Minibinder designs against nucleoid-associated protein EI71_01369

The target was nucleoid-associated protein EI71_01369, from the Terrabacteria group.

Target sequence: MNQQQMMRLKKMQKQMMEAQEKLESTVFTGTAGGGVVTVEVKGSHEVVSVTVDPEAAADDLEMVQDMIVLALNDANKKIEAESQKLLGGFGGMGFGF

Starting binder sequence: SAKISLRIEIKQLSDDEVESKDIITVDGEEKVKEGKYSVDDLFVIIKEYIRARQEAVIEARNS

The predicted pose of the binder on its target:
Amino acid sequence: MNQQQMMRLKKMQKQMMEAQEKLESTVFTGTAGGGVVTVEVKGSHEVVSVTVDPEAAADDLEMVQDMIVLALNDANKKIEAESQKLLGGFGGMGFGF
Amino acid sequence: SAKISLRIEIKQLSDDEVESKDIITVDGEEKVKEGKYSVDDLFVIIKEYIRARQEAVIEARNS
Repeated sequence: MNQQQMMRLKKMQKQMMEAQEKLESTVFTGTAGGGVVTVEVKGSHEVVSVTVDPEAAADDLEMVQDMIVLALNDANKKIEAESQKLLGGFGGMGFGF
Repeated sequence: SAKISLRIEIKQLSDDEVESKDIITVDGEEKVKEGKYSVDDLFVIIKEYIRARQEAVIEARNS
């Protein structure tokens, strides 16, 4: 690898770190029950908020608890949706957790 | 919350070949993924990594 390729690689490594940090600070929304439950989760997996329809909570709390789990899983799927596209052809550089 | 750190090490093996080592530490446990690539393939992989994160951010904004 020549000097110009090495400088390009260092720049791209910095861009990799910046892209990951941006993802981790971005808020992703998950929903369940047609919007009865909405959650906001950062790409770092930090849960920011949970919003529940009050009538649904009063009517069937156990069902709402299950919907919170589903909404969290929905948000996590959105966070992970693009990160795995590279694995099919090259043996990936990324990790799943 | 868990403490996560990421370290990416790239070692040149020859003029046209590199070794990549991705080291992720979660609460003191390391997970390492290694690969050997041509220089050109490495640049493709890095570009796709960046694009995937940017697309995820854009999709979060649009949903």

All structures and changes in binding were computed predictions, not measurements.

1. The first design changed binder lysine 33 to tyrosine and arginine 53 to glutamine. Lys33 had touched target Phe95, while Arg53 had lain against target Ala19 and Leu23 and hydrogen-bonded to Gln20. Relative to the starting binder, the initial running best, predicted affinity was lowered. No reliable complex emerged; perhaps glutamine lacked arginine's reach.

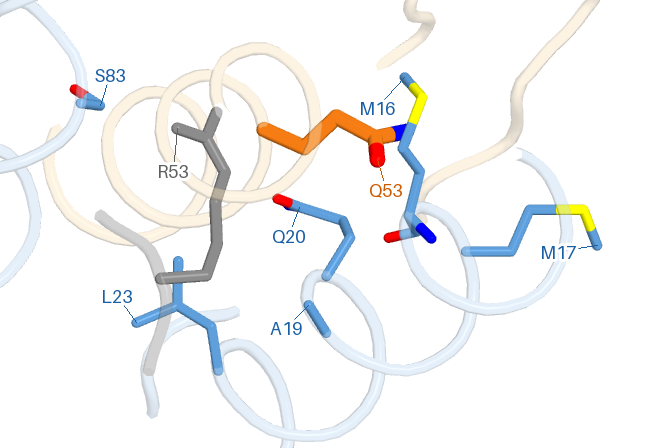
Arginine 53 to glutamine, overlaid on the earlier pose, with the old side chain gray, the new one orange, and target residues including Ala19, Gln20 and Leu23 blue. Only one of the repeated predictions is pictured each time, with dashes for its possible hydrogen bonds; a bond that most other predictions lack is treated as absent in the text.

2. Isoleucine 24 to valine, on the binder's second strand beside target Phe97, came with alanine 56 to glutamate, on its helix against target Glu82. Their predicted effect was reduced target engagement. The binder's placement was uncertain, but repulsion between the two glutamates was a plausible cause.

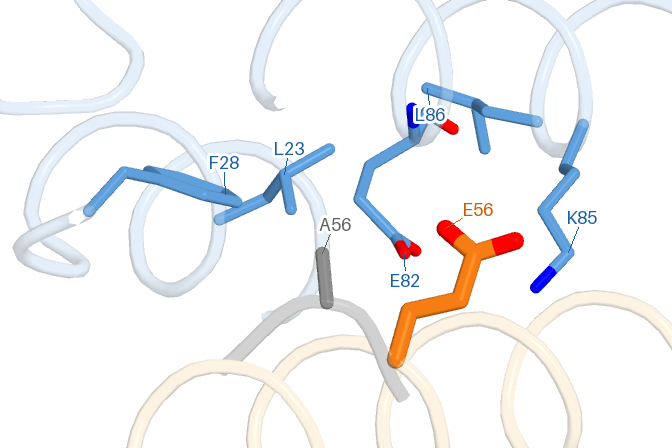
Alanine 56 to glutamate, with target Leu23, Glu82 and Lys85.

3. Isoleucine 24 to threonine and arginine 53 to lysine altered the contact with target Phe97 and the hydrogen bond to target Gln20. With these adopted, the target was expected to be held more weakly. No dependable contacts could be assigned. Lysine kept the charge, but may have been a poor substitute for arginine's broad hydrogen-bonding tip.

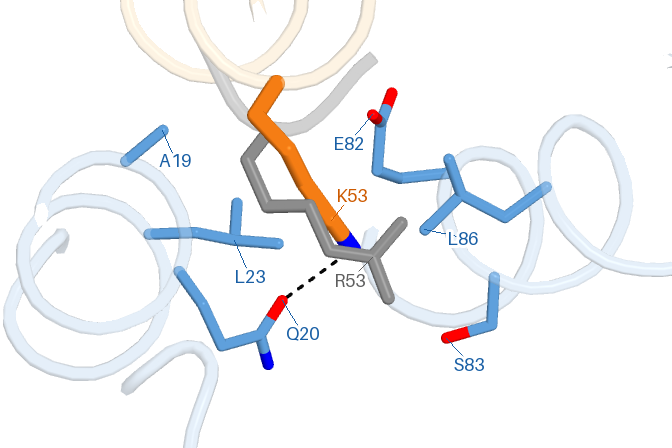
Arginine 53 to lysine, with target Gln20, Leu23 and Glu82.

4. Alanine 2 to proline changed a loop residue with no steady target contact, and isoleucine 46 to methionine changed a helix residue resting on target Met12 and Met16. This design outperformed the running best in predicted binding and was carried forward. Met46 kept both partners and added target Leu9 and Gln13, while Pro2 still had none. Methionine's longer, flexible chain probably fitted the target helix better.

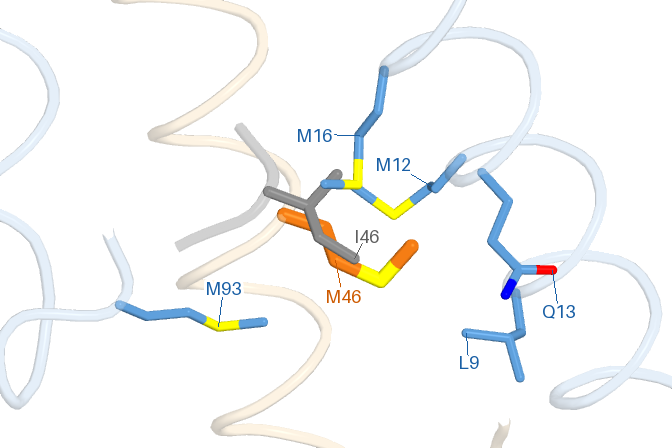
Isoleucine 46 to methionine, with target Leu9, Met12, Gln13 and Met16.

5. Serine 1 to tryptophan, beside target His45, accompanied isoleucine 24 to glutamate, beside target Phe95 and Phe97. Placed in the running best, they left modelled binding about where it was and were not kept. Trp1 additionally reached target Asn76, while Glu24 lost the aromatic contacts. Either the effects cancelled or neither position mattered much.

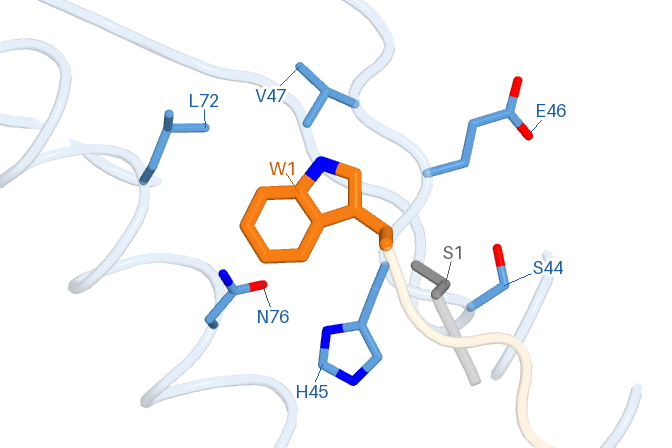
Serine 1 to tryptophan, with target His45 and Asn76.

6. Glutamine 12 to proline and methionine 46 to valine were evaluated together. Gln12 had hydrogen-bonded to the backbone of target Met1, and Met46 had spanned target Leu9 to Met16. This binder was predicted to bind far more weakly than the running best, with no convincing arrangement on the target. Valine probably reached too little of the target helix, and proline may have distorted the binder's first strand.

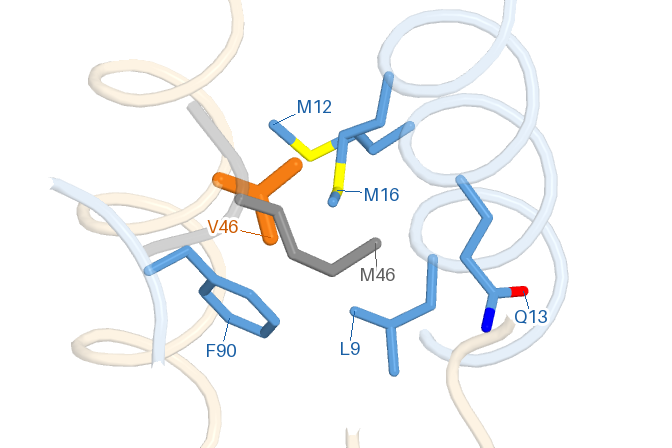
Methionine 46 to valine, with target Leu9, Met12 and Met16.

7. Valine 39 to phenylalanine and valine 44 to leucine enlarged helix residues that had touched target Met1 and Phe90, respectively. Predicted affinity was neither clearly raised nor lowered, and the running best stood. Phe39 added target Gln5 and Leu9, but Leu44 lost its contact, possibly offsetting the gain.

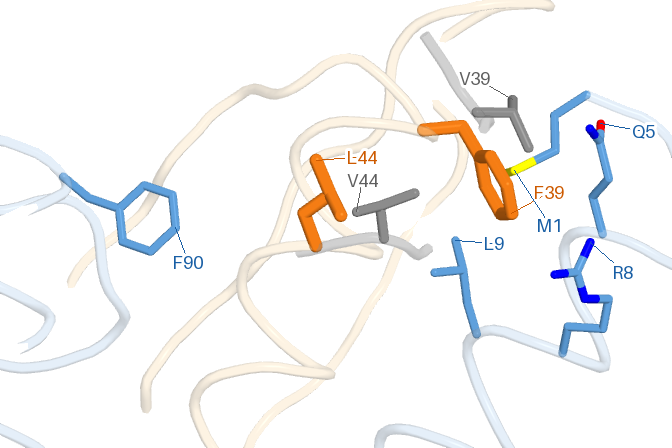
Valine 39 to phenylalanine and valine 44 to leucine, with target Met1, Gln5, Leu9 and Phe90.

8. Isoleucine 24 to tryptophan was paired with tyrosine 49 to isoleucine. Ile24 had met target Phe95 and Phe97; Tyr49, on the binder's helix, had touched target Met16 and hydrogen-bonded to Gln20. The computed effect was reduced engagement. The bound geometry was unclear, though either tryptophan's bulk or a poor fit of branched isoleucine could have contributed.

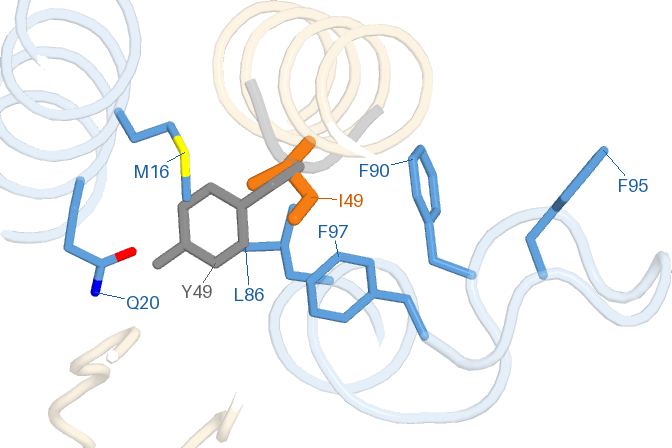
Tyrosine 49 to isoleucine, with target Met16, Gln20 and Phe90.

9. Phenylalanine 43 to tyrosine came with arginine 53 to isoleucine. On the binder's helix, Phe43 had sat among target Gln5, Arg8, Leu9 and Met12, and Arg53 among target Ala19, Gln20, Leu23 and Leu86. With these replacements, the target was predicted to be held far more weakly. No trustworthy complex resulted. Isoleucine could not supply arginine's hydrogen bond, and the added hydroxyl may have been costly to bury.

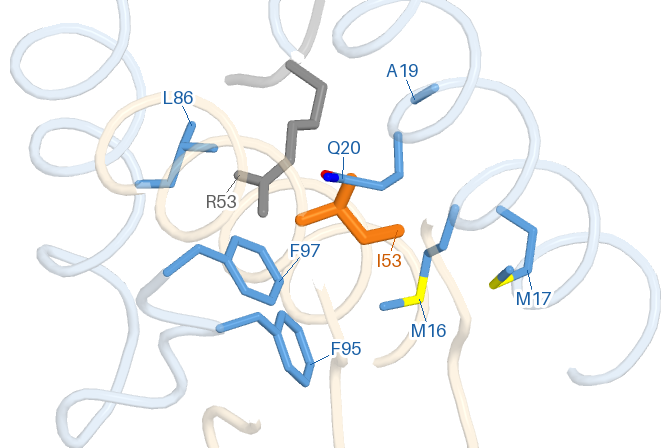
Arginine 53 to isoleucine, overlaid on the earlier pose, with target Ala19, Gln20 and Leu86.

10. Methionine 46 to valine, facing target Leu9, Met12, Gln13 and Met16, was combined with alanine 56 to arginine, facing target Glu82. This design greatly underperformed the running best in modelled binding and could not be placed reliably. The replacement shared with design 6 cast suspicion on Val46, although neither design isolated it.

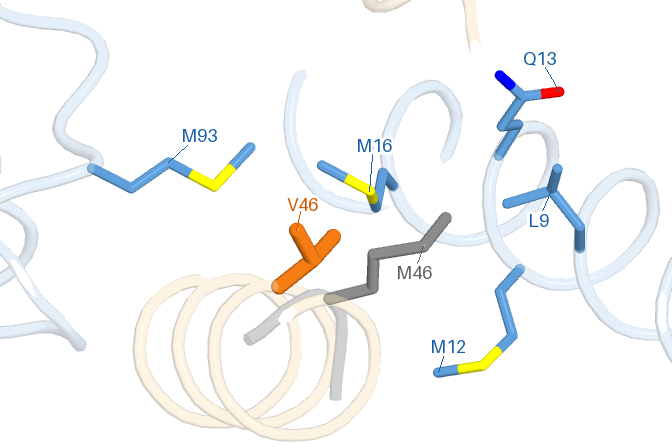
Methionine 46 to valine, overlaid on the earlier pose, with target Leu9, Met12, Gln13 and Met16.

11. Phenylalanine 43 to glycine, alanine 52 to leucine and alanine 60 to leucine all fell in the binder's helix. Phe43 had covered the patch around target Leu9, while the alanines had touched target Leu86 and Phe28, respectively. Together they shifted predicted binding very unfavorably, leaving the interface undefined. Glycine likely removed packing and loosened the helix, and the leucines may have been crowded.

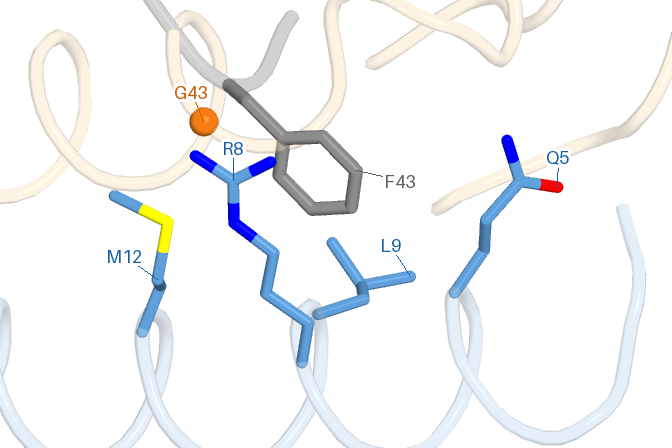
Phenylalanine 43 to glycine, overlaid on the earlier pose, with target Gln5, Arg8, Leu9 and Met12.

12. Lysine 3 to serine, phenylalanine 43 to methionine and tyrosine 49 to alanine were evaluated together. Loop residue Lys3 had no steady partner, Phe43 had covered the target's Leu9 patch, and Tyr49 had engaged target Met16 and Gln20. This binder was predicted to bind more strongly and became the running best. Met43 kept phenylalanine's partners; Ala49 lost the hydrogen bond but touched target Met16 and Met93. Binder Leu6, Ile10 and Asp22 gained contacts that may have compensated, but no single replacement could be credited.

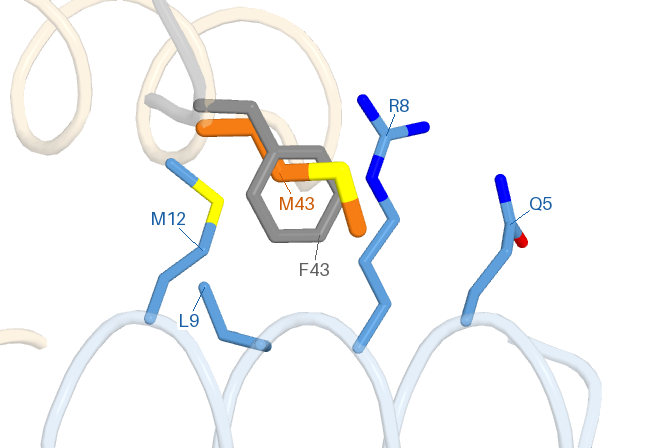
Phenylalanine 43 to methionine, with target Gln5, Arg8, Leu9 and Met12.

13. The next design combined proline 2 to asparagine, isoleucine 8 to methionine and valine 57 to tryptophan. Pro2 had touched target His45; strand residue Ile8, target Gln13, Met16 and Met93; and helix residue Val57, target Lys22, Leu23 and Thr26. Relative to the running best, computed affinity was sharply lowered. With no reliable structure, crowding by tryptophan remained only one possible explanation.

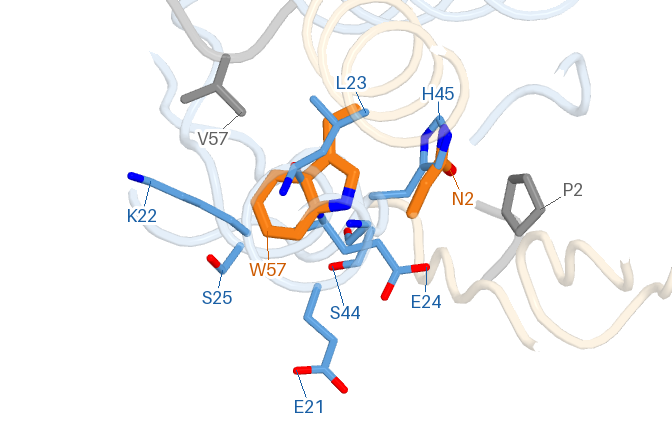
Valine 57 to tryptophan and proline 2 to asparagine, overlaid on the earlier pose, with target Lys22, Leu23 and His45.

14. Aspartate 22 to alanine accompanied arginine 53 to tyrosine. Strand residue Asp22 had touched target Met93 and Phe95, and Arg53 had hydrogen-bonded to target Gln20 and the Phe95 backbone. The predicted effect was greatly reduced engagement. The binder's position was doubtful; as before, losing arginine's long, polar side chain was a likely contributor.

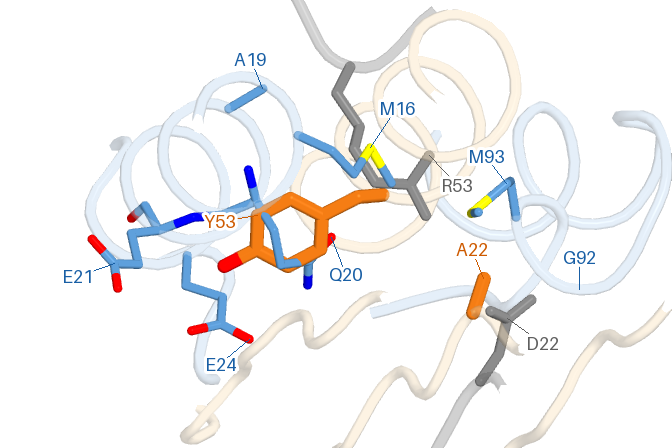
Arginine 53 to tyrosine and aspartate 22 to alanine, overlaid on the earlier pose, with target Ala19, Gln20 and Met93.

15. Isoleucine 8 to asparagine and glutamate 9 to histidine altered the binder's first strand. Ile8 had nestled against target Gln13, Met16 and Met93, whereas Glu9 had only grazed Gln13. With both adopted, the target was expected to be held far more weakly. New contacts were uncertain, but polar asparagine probably suited the target's methionines poorly.

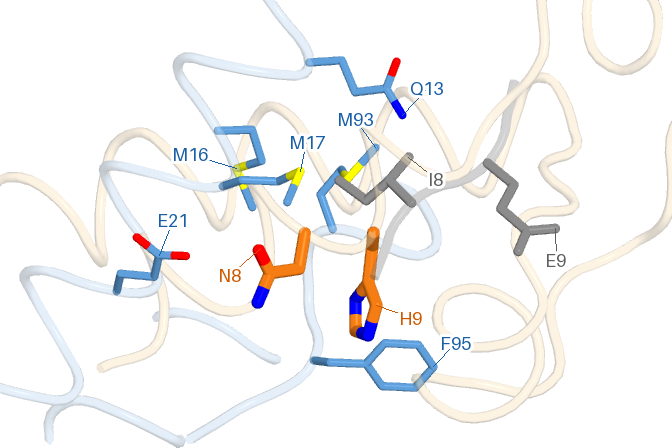
Isoleucine 8 to asparagine and glutamate 9 to histidine, overlaid on the earlier pose, with target Gln13, Met16 and Met93.

16. Lysine 33 to serine, arginine 53 to valine and valine 57 to phenylalanine came together. Lys33 had touched target Phe95, Arg53 had bridged target Gln20 and Leu86, and Val57 had lain by target Leu23. This design's predicted binding fell far short of the running best, and no credible complex formed. Losing Arg53 and enlarging position 57 were both plausible causes.

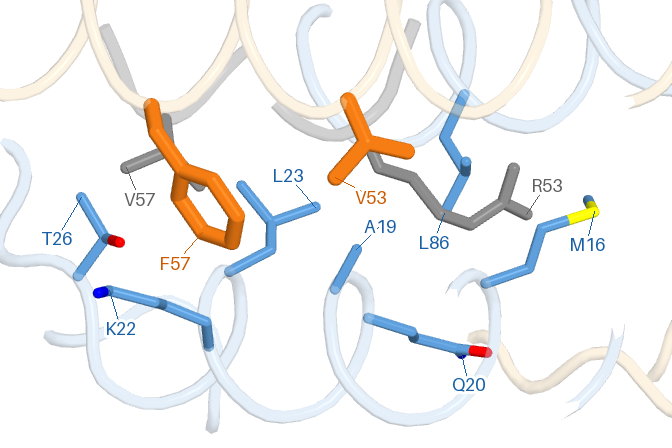
Arginine 53 to valine and valine 57 to phenylalanine, with target Gln20, Lys22, Leu23 and Leu86.

17. Alanine 49 to tyrosine, beside target Met16 and Met93, was paired with arginine 61 to lysine, near the like charge of target Lys22. Placed in the running best, they shifted predicted binding very favorably and were carried forward. Tyr49 contacted target Met16, Leu86 and Phe90 and hydrogen-bonded to Gln20. The binder also moved, bringing its Ile4 against target Ser83 and Leu87. Because Lys61 left the like-charge pairing in place, tyrosine was the likelier source of the gain.

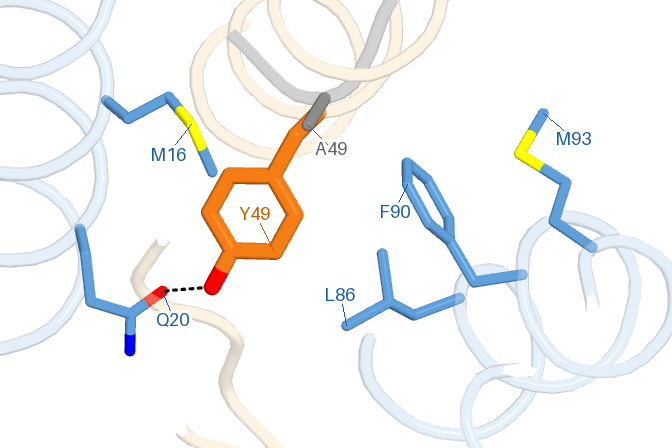
Alanine 49 to tyrosine, with target Met16, Gln20, Leu86 and Phe90.

18. Leucine 6 to phenylalanine and lysine 31 to arginine, both on binder strands, were evaluated together. Leu6 had fitted among target Met16, Phe90 and Phe95, while Lys31 had just brushed target Gly96. This binder was predicted to bind far more weakly than the running best. Phe6 touched only target Gln20, Arg31 reached target Phe97, and binder Ile10 lost target Met6 and Leu9. The ring probably did not fit leucine's space and displaced the strand.

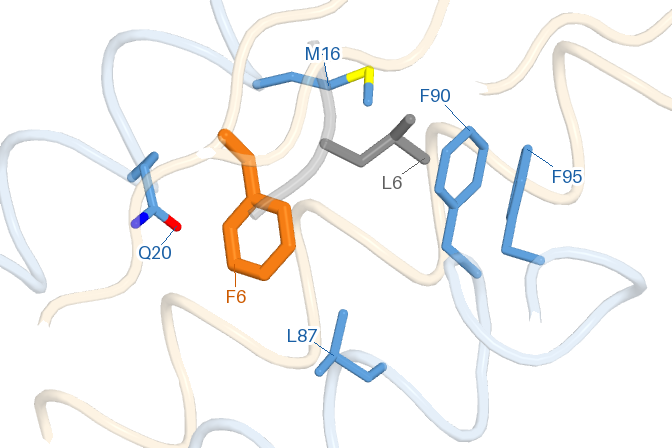
Leucine 6 to phenylalanine, with target Met16, Gln20, Phe90 and Phe95.

19. Serine 1 to tyrosine came with arginine 53 to asparagine. Ser1 had skimmed target Glu80; Arg53 had lain along target Ala19, Leu23 and Leu86 and hydrogen-bonded to the Glu82 backbone. Relative to the running best, predicted affinity was greatly lowered. Tyr1 engaged target His45, Asn76 and Glu80, but Asn53 kept only target Ala19. Added contacts at the binder's terminus apparently could not offset those lost at its helix.

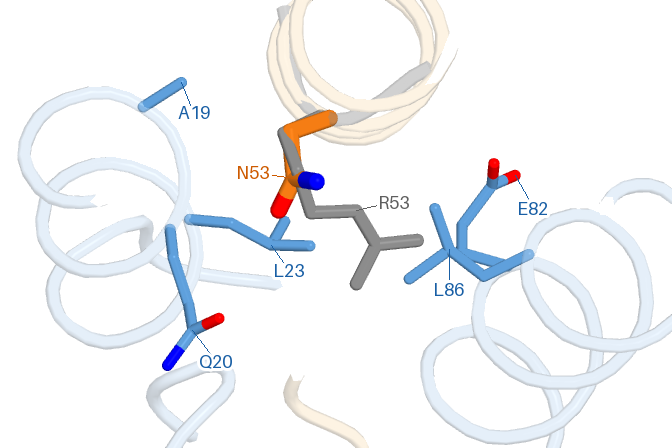
Arginine 53 to asparagine, with target Ala19, Leu23, Glu82 and Leu86.

Design 17 was the best overall, with predicted binding far better than the start. Its net replacements were alanine 2 to proline, lysine 3 to serine, phenylalanine 43 to methionine, isoleucine 46 to methionine and arginine 61 to lysine.

Final binder sequence: SPSISLRIEIKQLSDDEVESKDIITVDGEEKVKEGKYSVDDLMVIMKEYIRARQEAVIEAKNS

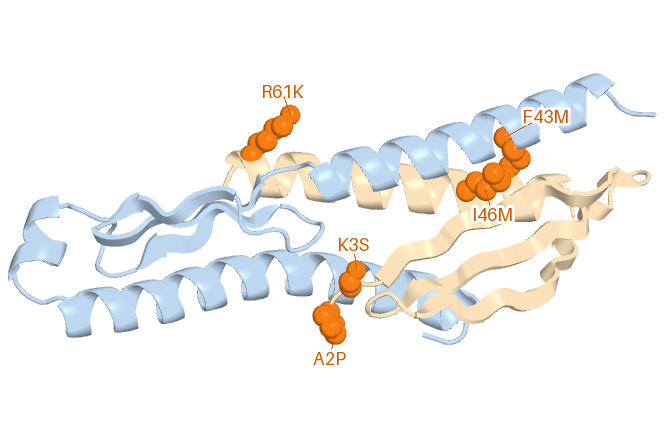
The whole final complex, with the target pale blue, the binder pale orange and side chains differing from the start as orange spheres.

The predictions favored a binder helix presenting nonpolar side chains to target Leu9, Met12, Met16 and Leu23. Flexible methionine suited binder position 46, and either methionine or phenylalanine served at 43. Binder Tyr49 and Arg53 each combined packing against two target helices with a hydrogen bond. Every design that replaced Arg53 fared worse, even with lysine, although each carried another replacement too. On the binder's first strand, the predictions favored aliphatic Leu6 and Ile8 against target Met16, with Leu6 also meeting target Phe90 and Phe95.

With the caution that replacements always came in groups, the predictions argued against valine at binder position 46, glycine at 43, asparagine or methionine at 8, aromatic rings at 6 or 57, and long charged side chains at 56. Binder positions 1, 39 and 44 appeared to tolerate larger side chains, but the added contacts brought no clear gain in predicted binding.